The target is the soluble guanylate cyclase Gyc89Da of Drosophila melanogaster. Its site is a mostly helical surface with adjoining loops, where charged side chains lie among hydrophobic ones.

Target sequence: MYGMLYESVQHYVQEEYGVDIWRKVCHIIDCKHNSFKTHQIYPDKLMPDIAEALSACTGESFDFCMNFFGRCFVRFFSNFGYDKMIRSTGRYFCDFLQSIDNIHLIMRFTYPKMKSPSMQLTNMDDNGAVILYRSSRTGMSKYLIGQMTEVAREFYGLEIKAYVIESQNDISGGTAGPIKLTDGPLTVIVKYRLDFD

Starting antibody Fv, heavy and light variable domains: VH: EVQLVESGGGLVQPGGSLRLSCAASGFTFSKYWMHWLRQVPGKGPVWVSRIYTDGKRTNYADSVRGRFTISRDNANNTLFLQMNSLRADDTALYFCARAYKGHWYFDYWGQGTPVTVSS VL: EIVLTQSPVTLSVSPGERVTLSCRASQSVESYLAWYQQKLGQGPRLLIYGASTRATDIPARFSGSGSETEFTLTISSLQSEDFAVYYCQQYDYWPYTFGQGTKLEIK

Here is the predicted structure of the unmutated complex.
């Protein structure tokens, strides 16, 4: 993952839990990085490792920590101009949902090595939507739910409930670990239901 | 000067309920994490519950999860603990305490309110 | 969870003496340790955090030292108001826990 994602985590962990918590997290994961470089690639494993360490320091669940990190990235958007890009997708949250794959294509001009998931709006009704997610990464469902929930709230004033209704080849539960299906030929497939308020 | 004053403790039967209050003054209440701790005489304090500055995020000790609810009213500088399904082992002196946001030690505590669960 | 063991359990001393209280952790807590004073009928008062940093308005006669698993609180010249129960607390690893206390009594 690009350092931009880890910068957002460091910033909001320090703001919400304090600098001492971030130092303890770094000690637990044996992190040598004093700061993350926005355009540098870091191991994907670092994200769930930070979540596990933060959970161990604070008593927050692993799933909450991953969700929080997804929200951190959305809050961090203004530092990179992506808030303007999201606002340009249309008036309604479903306009954003339909534009996610295009947003990822635009981001590749700045981040050419970005491995973005495919995210397809498959169903929409008055009460919500269904998103089909395809990725090479495992264990990202709570992170993604955090991102979607925060985008809806911050950009559209919409409270949503997002949850997994179906998954294939993904890690279930909140267990952090090095176990990834990305080495196999299998793609992680997850269906998300988003209930609108 | 900083003040934390607990109230609402008392004698209650097992299975009963109590609501504790903590009145805060002398500081910017909304900048502090608020906690409940309890202490059995002759033993060290034990952490019970935490509520963050926005009043929405909460955490509980496993022994009270699902029975106790922490809440806060930042407009009136008041912390609450709703205690349901009380048990004899909930008998203790209950303290409210503050921690500056990002701090994990408690820089000011109230005098405590006693809760007795018996008979 | 990390167990903090304080010693002695009770210490009888006279005013003016130098007092040293111990706190031992069941595993390393680095320097994430706090000390509290509690008088009868009162809530605890924060004395020391970060193993050695005095809290605001704490007299210089109180000092903390140690790291990892072994910590001490020292009162260099005991005053009459210092007779109380003293607790250590670790905040390195969840859940954050307290010691059982050391009672400081007048001889």
């Amino acid at each position: 993952m690009y350092g931009m994602l880890y910068e957002s985590v460091q910033h909001y962990v320090q703001e919400e839990y304090g600098v001492d918590i971030w130092r303890k997290v770094c000690h637990i994961i044996d992190c040598k990085h004093n700061s993350f470089k926005t355009h540098q690639i870091y191991p994907d494993k670092l994200m769930p490792d930070i979540a596990e360490a933060l959970s161990a320091c604070t008593g927050e669940s692993f799933d909450f920590c991953m969700n929080f990190f997804g929200r951190c990235f959305v809050r961090f958007f203004s530092n990179f101009g992506y808030d303007k890009m999201i606002r340009s997708t249309g008036r309604y949250f479903c306009d954003f949902l339909q534009s996610i794959d295009n947003i990822h294509l635009i981001m590749r001009f700045t981040y050419p090595k970005m491995k973005s998931p495919s995210m397809q709006l498959t169903n929409m009704d008055d009460n919500g939507a269904v998103i089909l997610y395809r990725s090479s990464r495992t264990g990202m469902s709570k992170y993604l739910i955090g991102q979607m929930t925060e985008v809806a709230r911050e950009f559209y004033g919409l409270e949503i409930k997002a949850y997994v209704i179906e998954s294939q080849n993904d890690i279930s539960g909140g267990t952090a670990g090095p176990i990834k299906l990305t080495d196999g030929p299998l793609t992680v497939i997850v269906k998300y239901r988003l209930d609108f308020d | 000067e900083v003040q934390l004053v607990e109230s609402g403790g008392g004698l209650v039967q097992p299975g009963g309920s109590l609501r504790l209050s903590c009145a805060a003054s002398g500081f910017t209440f909304s900048k502090y994490w608020m906690h409940w701790l309890r202490q059995v005489p002759g033993k060290g304090p034990v952490w019970v519950s935490r509520i963050y500055t926005d009043g929405k995020r909460t955490n509980y000790a496993d022994s009270v999860r699902g029975r106790f609810t922490i809440s806060r009213d930042n407009a009136n500088n008041t912390l609450f603990l709703q205690m349901n399904s009380l048990r004899a082992d909930d008998t203790a002196l209950y303290f409210c305490a503050r921690a500056y946001k990002g701090h994990w030690y408690f820089d000011y505590w109230g005098q405590g309110t006693p809760v007795t669960v018996s008979s | 969870e990390i167990v903090l063991t304080q010693s002695p359990v009770t210490l009888s001393v006279s005013p003016g003496e130098r007092v040293t209280l111990s706190c031992r952790a069941s595993q390393s807590v680095e320097s994430y340790l706090a000390w509290y004073q509690q008088k009868l009928g009162q809530g605890p008062r924060l004395l020391i955090y970060g193993a050695s940093t005095r809290a605001t308005d704490i007299p210089a006669r109180f000092s903390g030292s140690g790291s990892e698993t072994e910590f001490t609180l020292t009162i260099s010249s005991l005053q009459s108001e210092d007779f109380a129960v003293y607790y250590c607390q670790q905040y390195d690893y969840w859940p954050y826990t307290f010691g059982q206390g050391t009672k400081l009594e007048i001889k």

Residues are numbered sequentially along each chain, without an antibody numbering scheme. Every structure and binding outcome here is a computed prediction, and none comes from an assay. Each mutant is built on the best design so far, the incumbent, and compared with it.

## Mutant 1

Heavy R57 in CDR-H2 rests against target F64, and light E30 in CDR-L1 hydrogen-bonds to target H27. What would you expect heavy R57N with light E30S to do to binding?

The prediction is a large weakening, and the starting design stays. The antibody cannot be placed with confidence, so no new contacts can be read. Shorter side chains may fail to reach F64 and H27, but neither edit can be blamed alone.

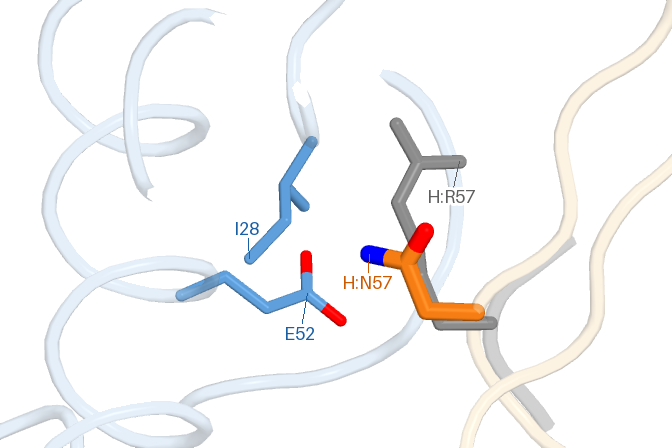
Heavy R57N, with the old binder laid onto the new pose, showing the old side chain in gray, the new in orange and target I28 and E52 in blue. Each close-up shows one of several predicted models, with close polar atoms joined by dashes; the text goes by what most predictions agree on, which may be fewer bonds.

## Mutant 2

Heavy W104 in CDR-H3 lies against target Y17, I21 and T58 and hydrogen-bonds to the Y17 backbone. The backbone of light Y91 in CDR-L3 bonds to target K24, and heavy R57 meets target F64. Can heavy R57K/W104D with light Y91D be regarded as beneficial?

No, the set is predicted to be highly detrimental and is dropped. No reliable pose emerges. Replacing a large ring with a small carboxylate on a hydrophobic patch is a plausible cause, though the other edits may contribute.

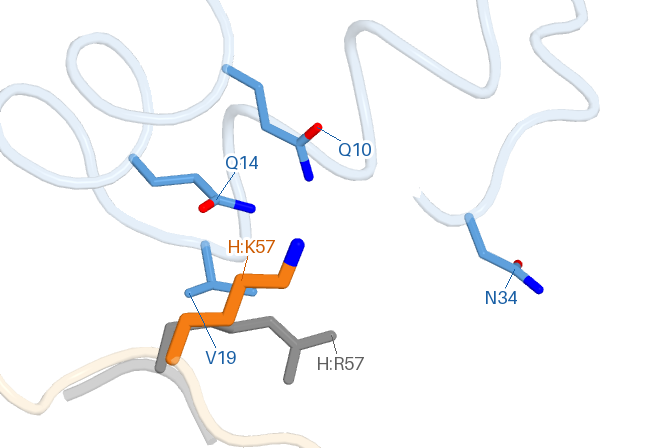
Heavy R57K, with the old binder laid onto the new pose and target Q10, Q14, V19 and N34 drawn.

## Mutant 3

Heavy T53, D54 and K56 in CDR-H2 and heavy A99 in CDR-H3 make no steady target contact, while light E30 bonds to target H27. Is the mutant with heavy T53S/D54S/K56Y/A99V and light E30D a poorer binder than the incumbent?

No, it is a better predicted binder and becomes the incumbent. Heavy Y56 grazes target E16, and light D30 lets go of H27. Heavy Y52 gains a hydrogen bond to target Y17 and heavy R57 settles against target E60, while light Y96 loses its bond to target K24. CDR-H2 may sit better, but no single edit can take the credit.

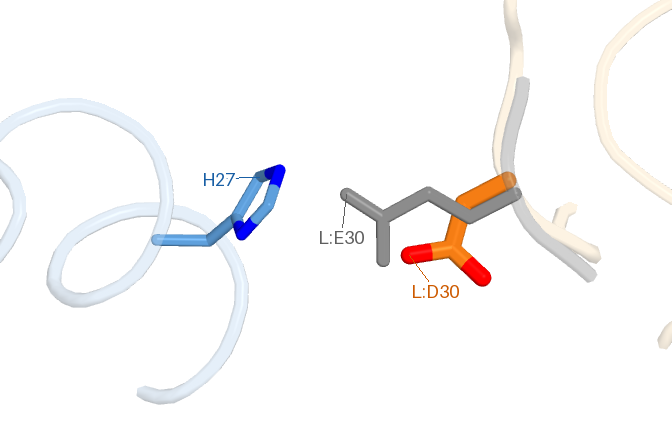
Light E30D with target H27.

## Mutant 4

Heavy R57 now lies against target E60 and F64 and forms a salt bridge with E60. Light Y91 still bonds to target K24 through its backbone. Does binding survive heavy R57F with light Y91D intact?

No, predicted binding weakens greatly, and the incumbent stays. The pose is too uncertain to interpret. Phenylalanine cannot keep the salt bridge, and aspartate may unsettle CDR-L3, so either could be responsible.

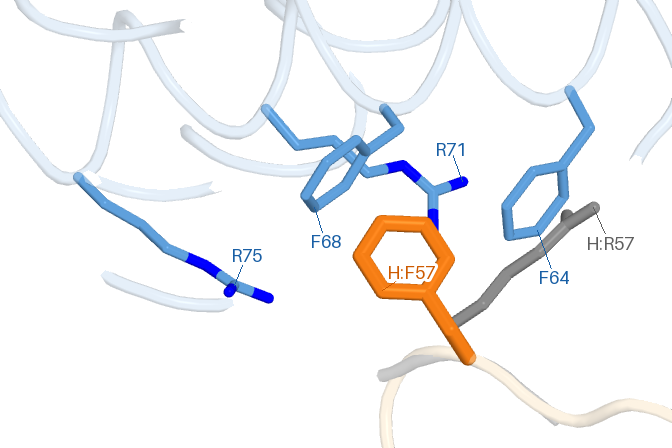
Heavy R57F, with the old binder laid onto the new pose and target F64, F68, R71 and R75 drawn.

## Mutant 5

Heavy Y56 brushes target E16, and light S31 in CDR-L1 has no steady target partner. Does heavy Y56K with light S31N strengthen or weaken the complex?

It does neither in the prediction, and is not kept. Neither new side chain holds the target. The bond from heavy Y52 to target Y17 and the packing of heavy R57 against target E60 both disappear, which suggests that they add little.

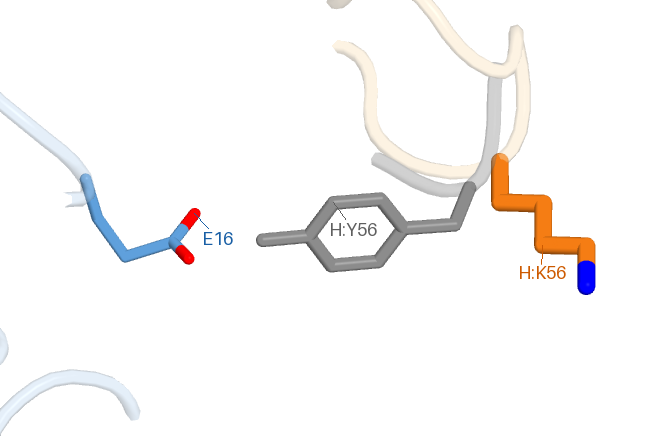
Heavy Y56K with target E16.

## Mutant 6

Heavy V99 makes no steady target contact, and heavy Y56 has only its faint one with target E16. What should heavy Y56K/V99I do to binding, if anything?

It is predicted to weaken binding slightly, so the incumbent stands. Neither new residue engages the target, and heavy R57 again stops packing against target E60. Since mutant 5 tolerates Y56K, the bulkier isoleucine may fit less well at the base of CDR-H3.

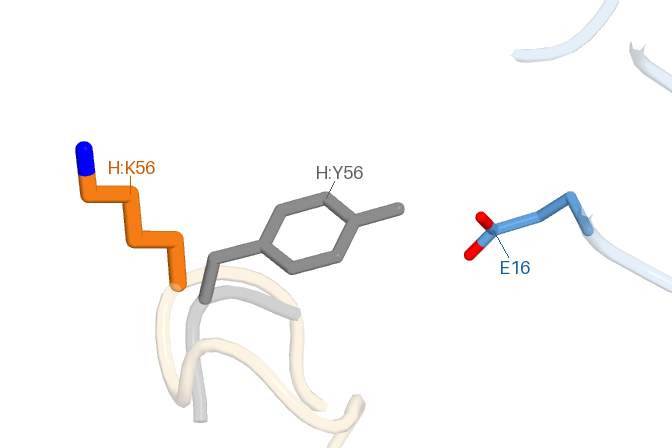
Heavy Y56K, shown with target E16.

## Mutant 7

Light Q89 in CDR-L3 has no steady target contact, and heavy Y56 still skims target E16. Can heavy Y56K with light Q89L be counted as beneficial?

Yes, the computed result is slightly better, and both edits are carried forward. Neither new residue holds the target. The same contacts vanish as in mutant 5, along with a salt bridge from heavy K101 to target E16, so the contacts do not explain the gain.

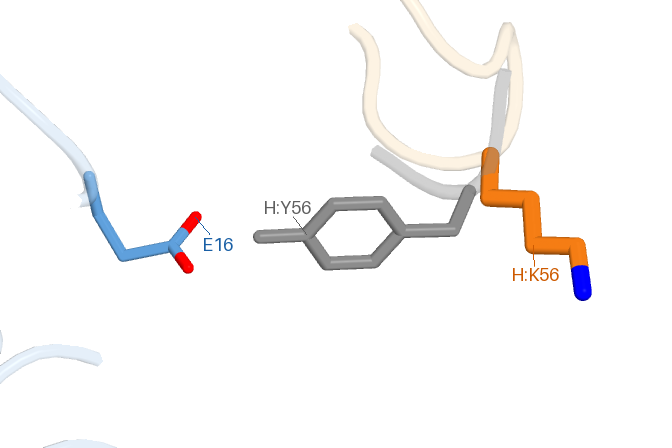
Heavy Y56K, with target E16 drawn.

## Mutant 8

Light Y93 in CDR-L3 leans on target I28 and A56, while light L89 has no target partner. Is the light L89Q/Y93F mutant a poorer binder than the incumbent?

No, it is predicted to be equivalent, and the incumbent stays. Light F93 keeps the same packing, suggesting that the ring matters more than the hydroxyl. Heavy W33 loses touch with target Y17 at no evident net cost.

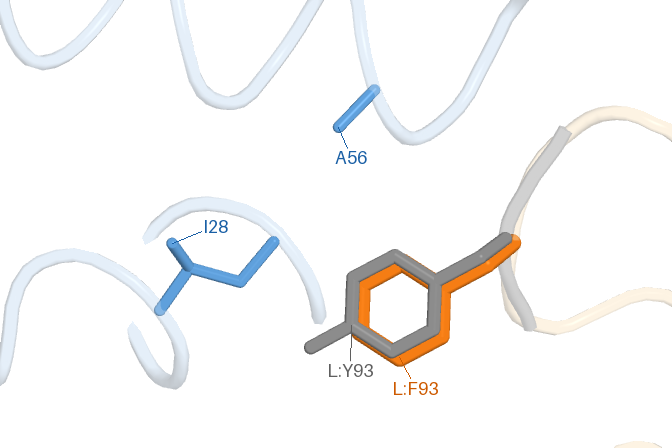
Light Y93F with target I28 and A56.

## Mutant 9

Heavy K31 in CDR-H1 makes no steady target contact, and light D30 now just reaches target H27. Does binding survive heavy K31S with light D30Y intact?

Yes, modelled binding is about the same, and the edits are not kept. Light Y30 packs against H27, while light Y93 loses target I28. These changes may cancel, or both may matter little.

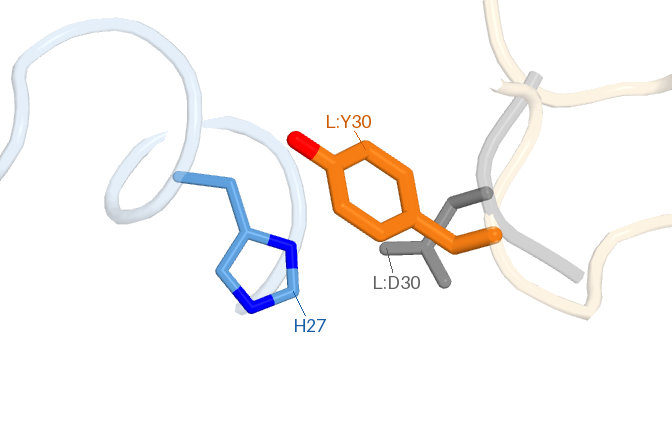
Light D30Y with target H27.

## Mutant 10

Neither light G50 in CDR-L2 nor light L89 has a steady target contact. Does light G50K/L89F strengthen or weaken the complex?

It strengthens the predicted complex and gives a new incumbent. Light K50 forms a salt bridge with target D20, although it also approaches the like charge of target R23. Light F89 has no steady target contact, and heavy W33 leaves target Y17. The charge pair may help, and phenylalanine may fill space between the variable domains, but this mutant cannot separate those effects.

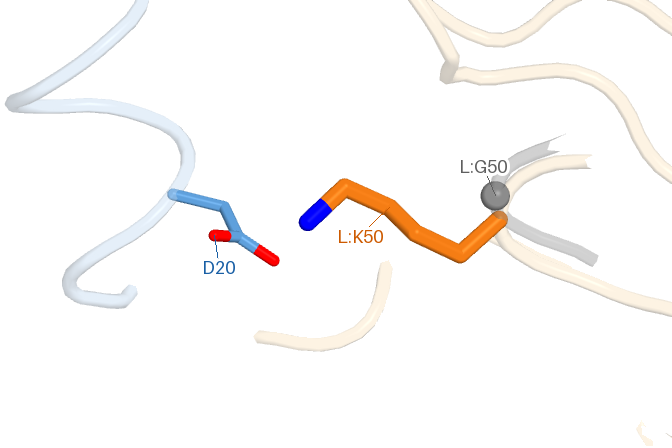
Light G50K with target D20.

## Mutant 11

Light K50 pairs with target D20, whereas heavy K56 and light F89 have no steady target partners. What would you expect from heavy K56H with light K50G/F89L?

Predicted binding weakens, and the edits are dropped. None of the new residues holds the target. The D20 bridge goes, as does the bond from light Y96 to the backbone of target C57. Heavy W33 and Y52 regain contacts with target Y17, and heavy R57 with target E60, but these apparently cannot offset undoing mutant 10.

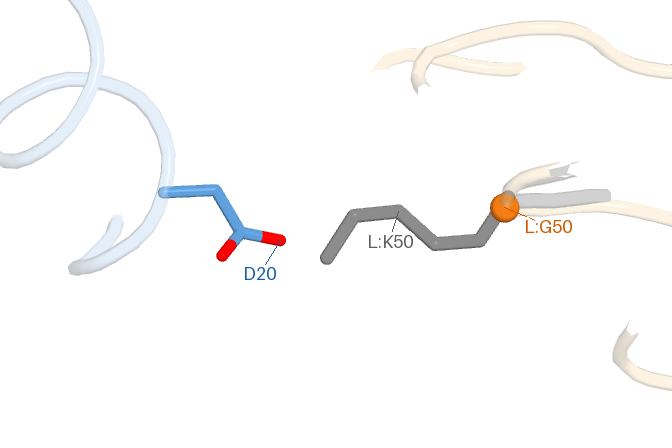
Light K50G with target D20.

## Mutant 12

Light S28 in CDR-L1, like light F89, makes no steady target contact, while light K50 bridges to target D20. Can light S28E/K50G/F89L be regarded as beneficial?

No, it is predicted to be detrimental, and the incumbent stays. Light E28 finds no target partner, and the bridge is lost. The reversions shared with mutant 11 are the likeliest cause.

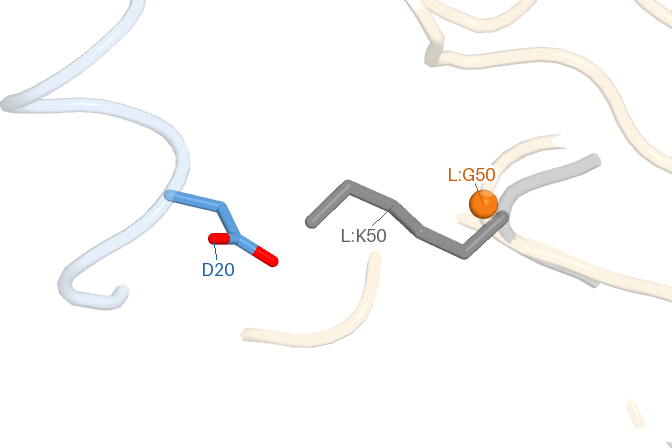
Light K50G, shown with target D20.

## Mutant 13

Heavy K31 and light F89 both lack steady target contacts. Is the mutant with heavy K31S and light F89L a poorer binder than the incumbent?

Yes, it is a poorer predicted binder and is set aside. Neither new residue engages the target, and heavy W33 regains target Y17, so the contacts offer no explanation. Light K50 remains, and mutant 9 tolerates heavy K31S, which suggests that light F89 contributes in its own right, perhaps by supporting the binding loops.

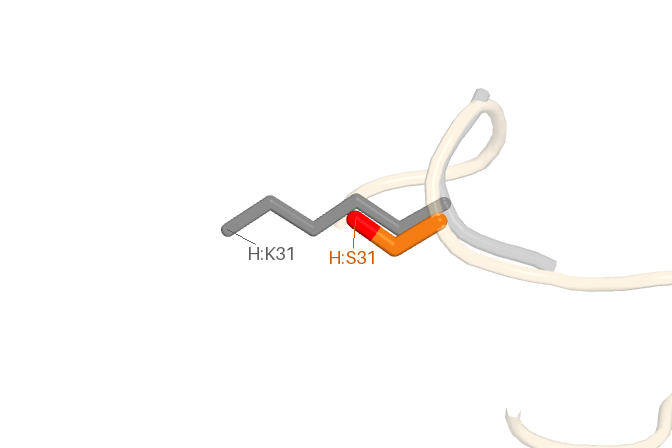
Heavy K31S, with no target residue close enough to be drawn.

## Mutant 14

Heavy H35 in CDR-H1 and light F89 have no steady target contact, and light K50 pairs with target D20. Does heavy H35Y with light K50G/F89Q strengthen or weaken the complex?

It weakens the modelled complex, and the incumbent stands. The new residues find no target partners and the bridge disappears, although heavy W33, Y52 and R57 regain the contacts seen in mutant 11. Losing light K50 and F89 probably accounts for this, leaving the effect of heavy H35Y unknown.

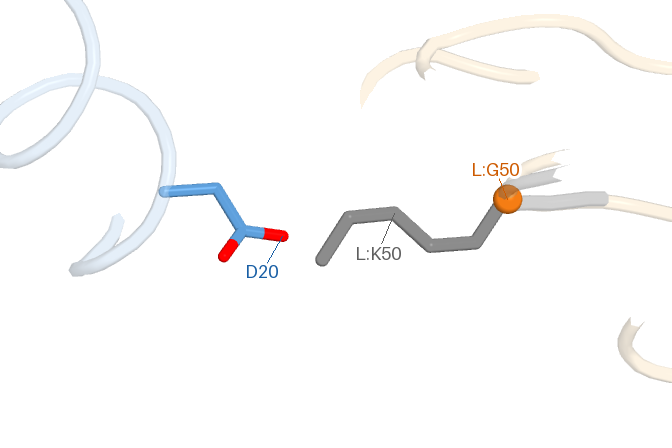
Light K50G, with target D20 drawn.

## What the predictions favor

The best design is mutant 10, which has a confidently modelled interface and is predicted to bind far better than the start. It carries heavy T53S/D54S/A99V and light E30D/G50K/Q89F.

Final sequence: VH: EVQLVESGGGLVQPGGSLRLSCAASGFTFSKYWMHWLRQVPGKGPVWVSRIYSSGKRTNYADSVRGRFTISRDNANNTLFLQMNSLRADDTALYFCARVYKGHWYFDYWGQGTPVTVSS VL: EIVLTQSPVTLSVSPGERVTLSCRASQSVDSYLAWYQQKLGQGPRLLIYKASTRATDIPARFSGSGSETEFTLTISSLQSEDFAVYYCFQYDYWPYTFGQGTKLEIK

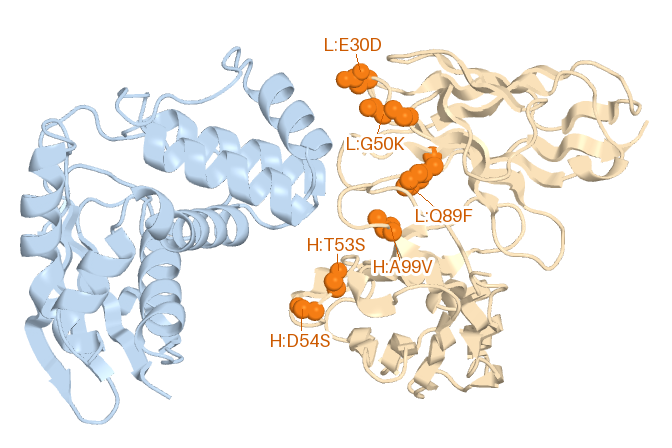
The final complex, with the target pale blue, the binder pale orange and side chains that differ from the start as orange spheres.

The predictions favor aromatic residues across the site: heavy W104 on target Y17, I21 and T58, light W94 on target T58 and G59, and light Y32 on target D20 and K24. Either tyrosine or phenylalanine appears to serve at light 93, beside target A56. Hydrogen bonds join the light Y91 backbone to target K24, the light W94 backbone to that of target A56, and light Y96 to the backbone of target C57.

The target's acidic residues are best met by positive charges and hydrogen-bond donors, with heavy R50, Y52, R57 and N59 gathered around target E60. Lysine at light 50, facing target D20, is favored together with phenylalanine at light 89, although the lysine's own share is never isolated.

The combinations to avoid are those that replace heavy R57 along with other interface residues, including sets that put aspartate at heavy 104 or light 91. The predictions also discourage giving up light F89, even though it makes no steady contact with the target.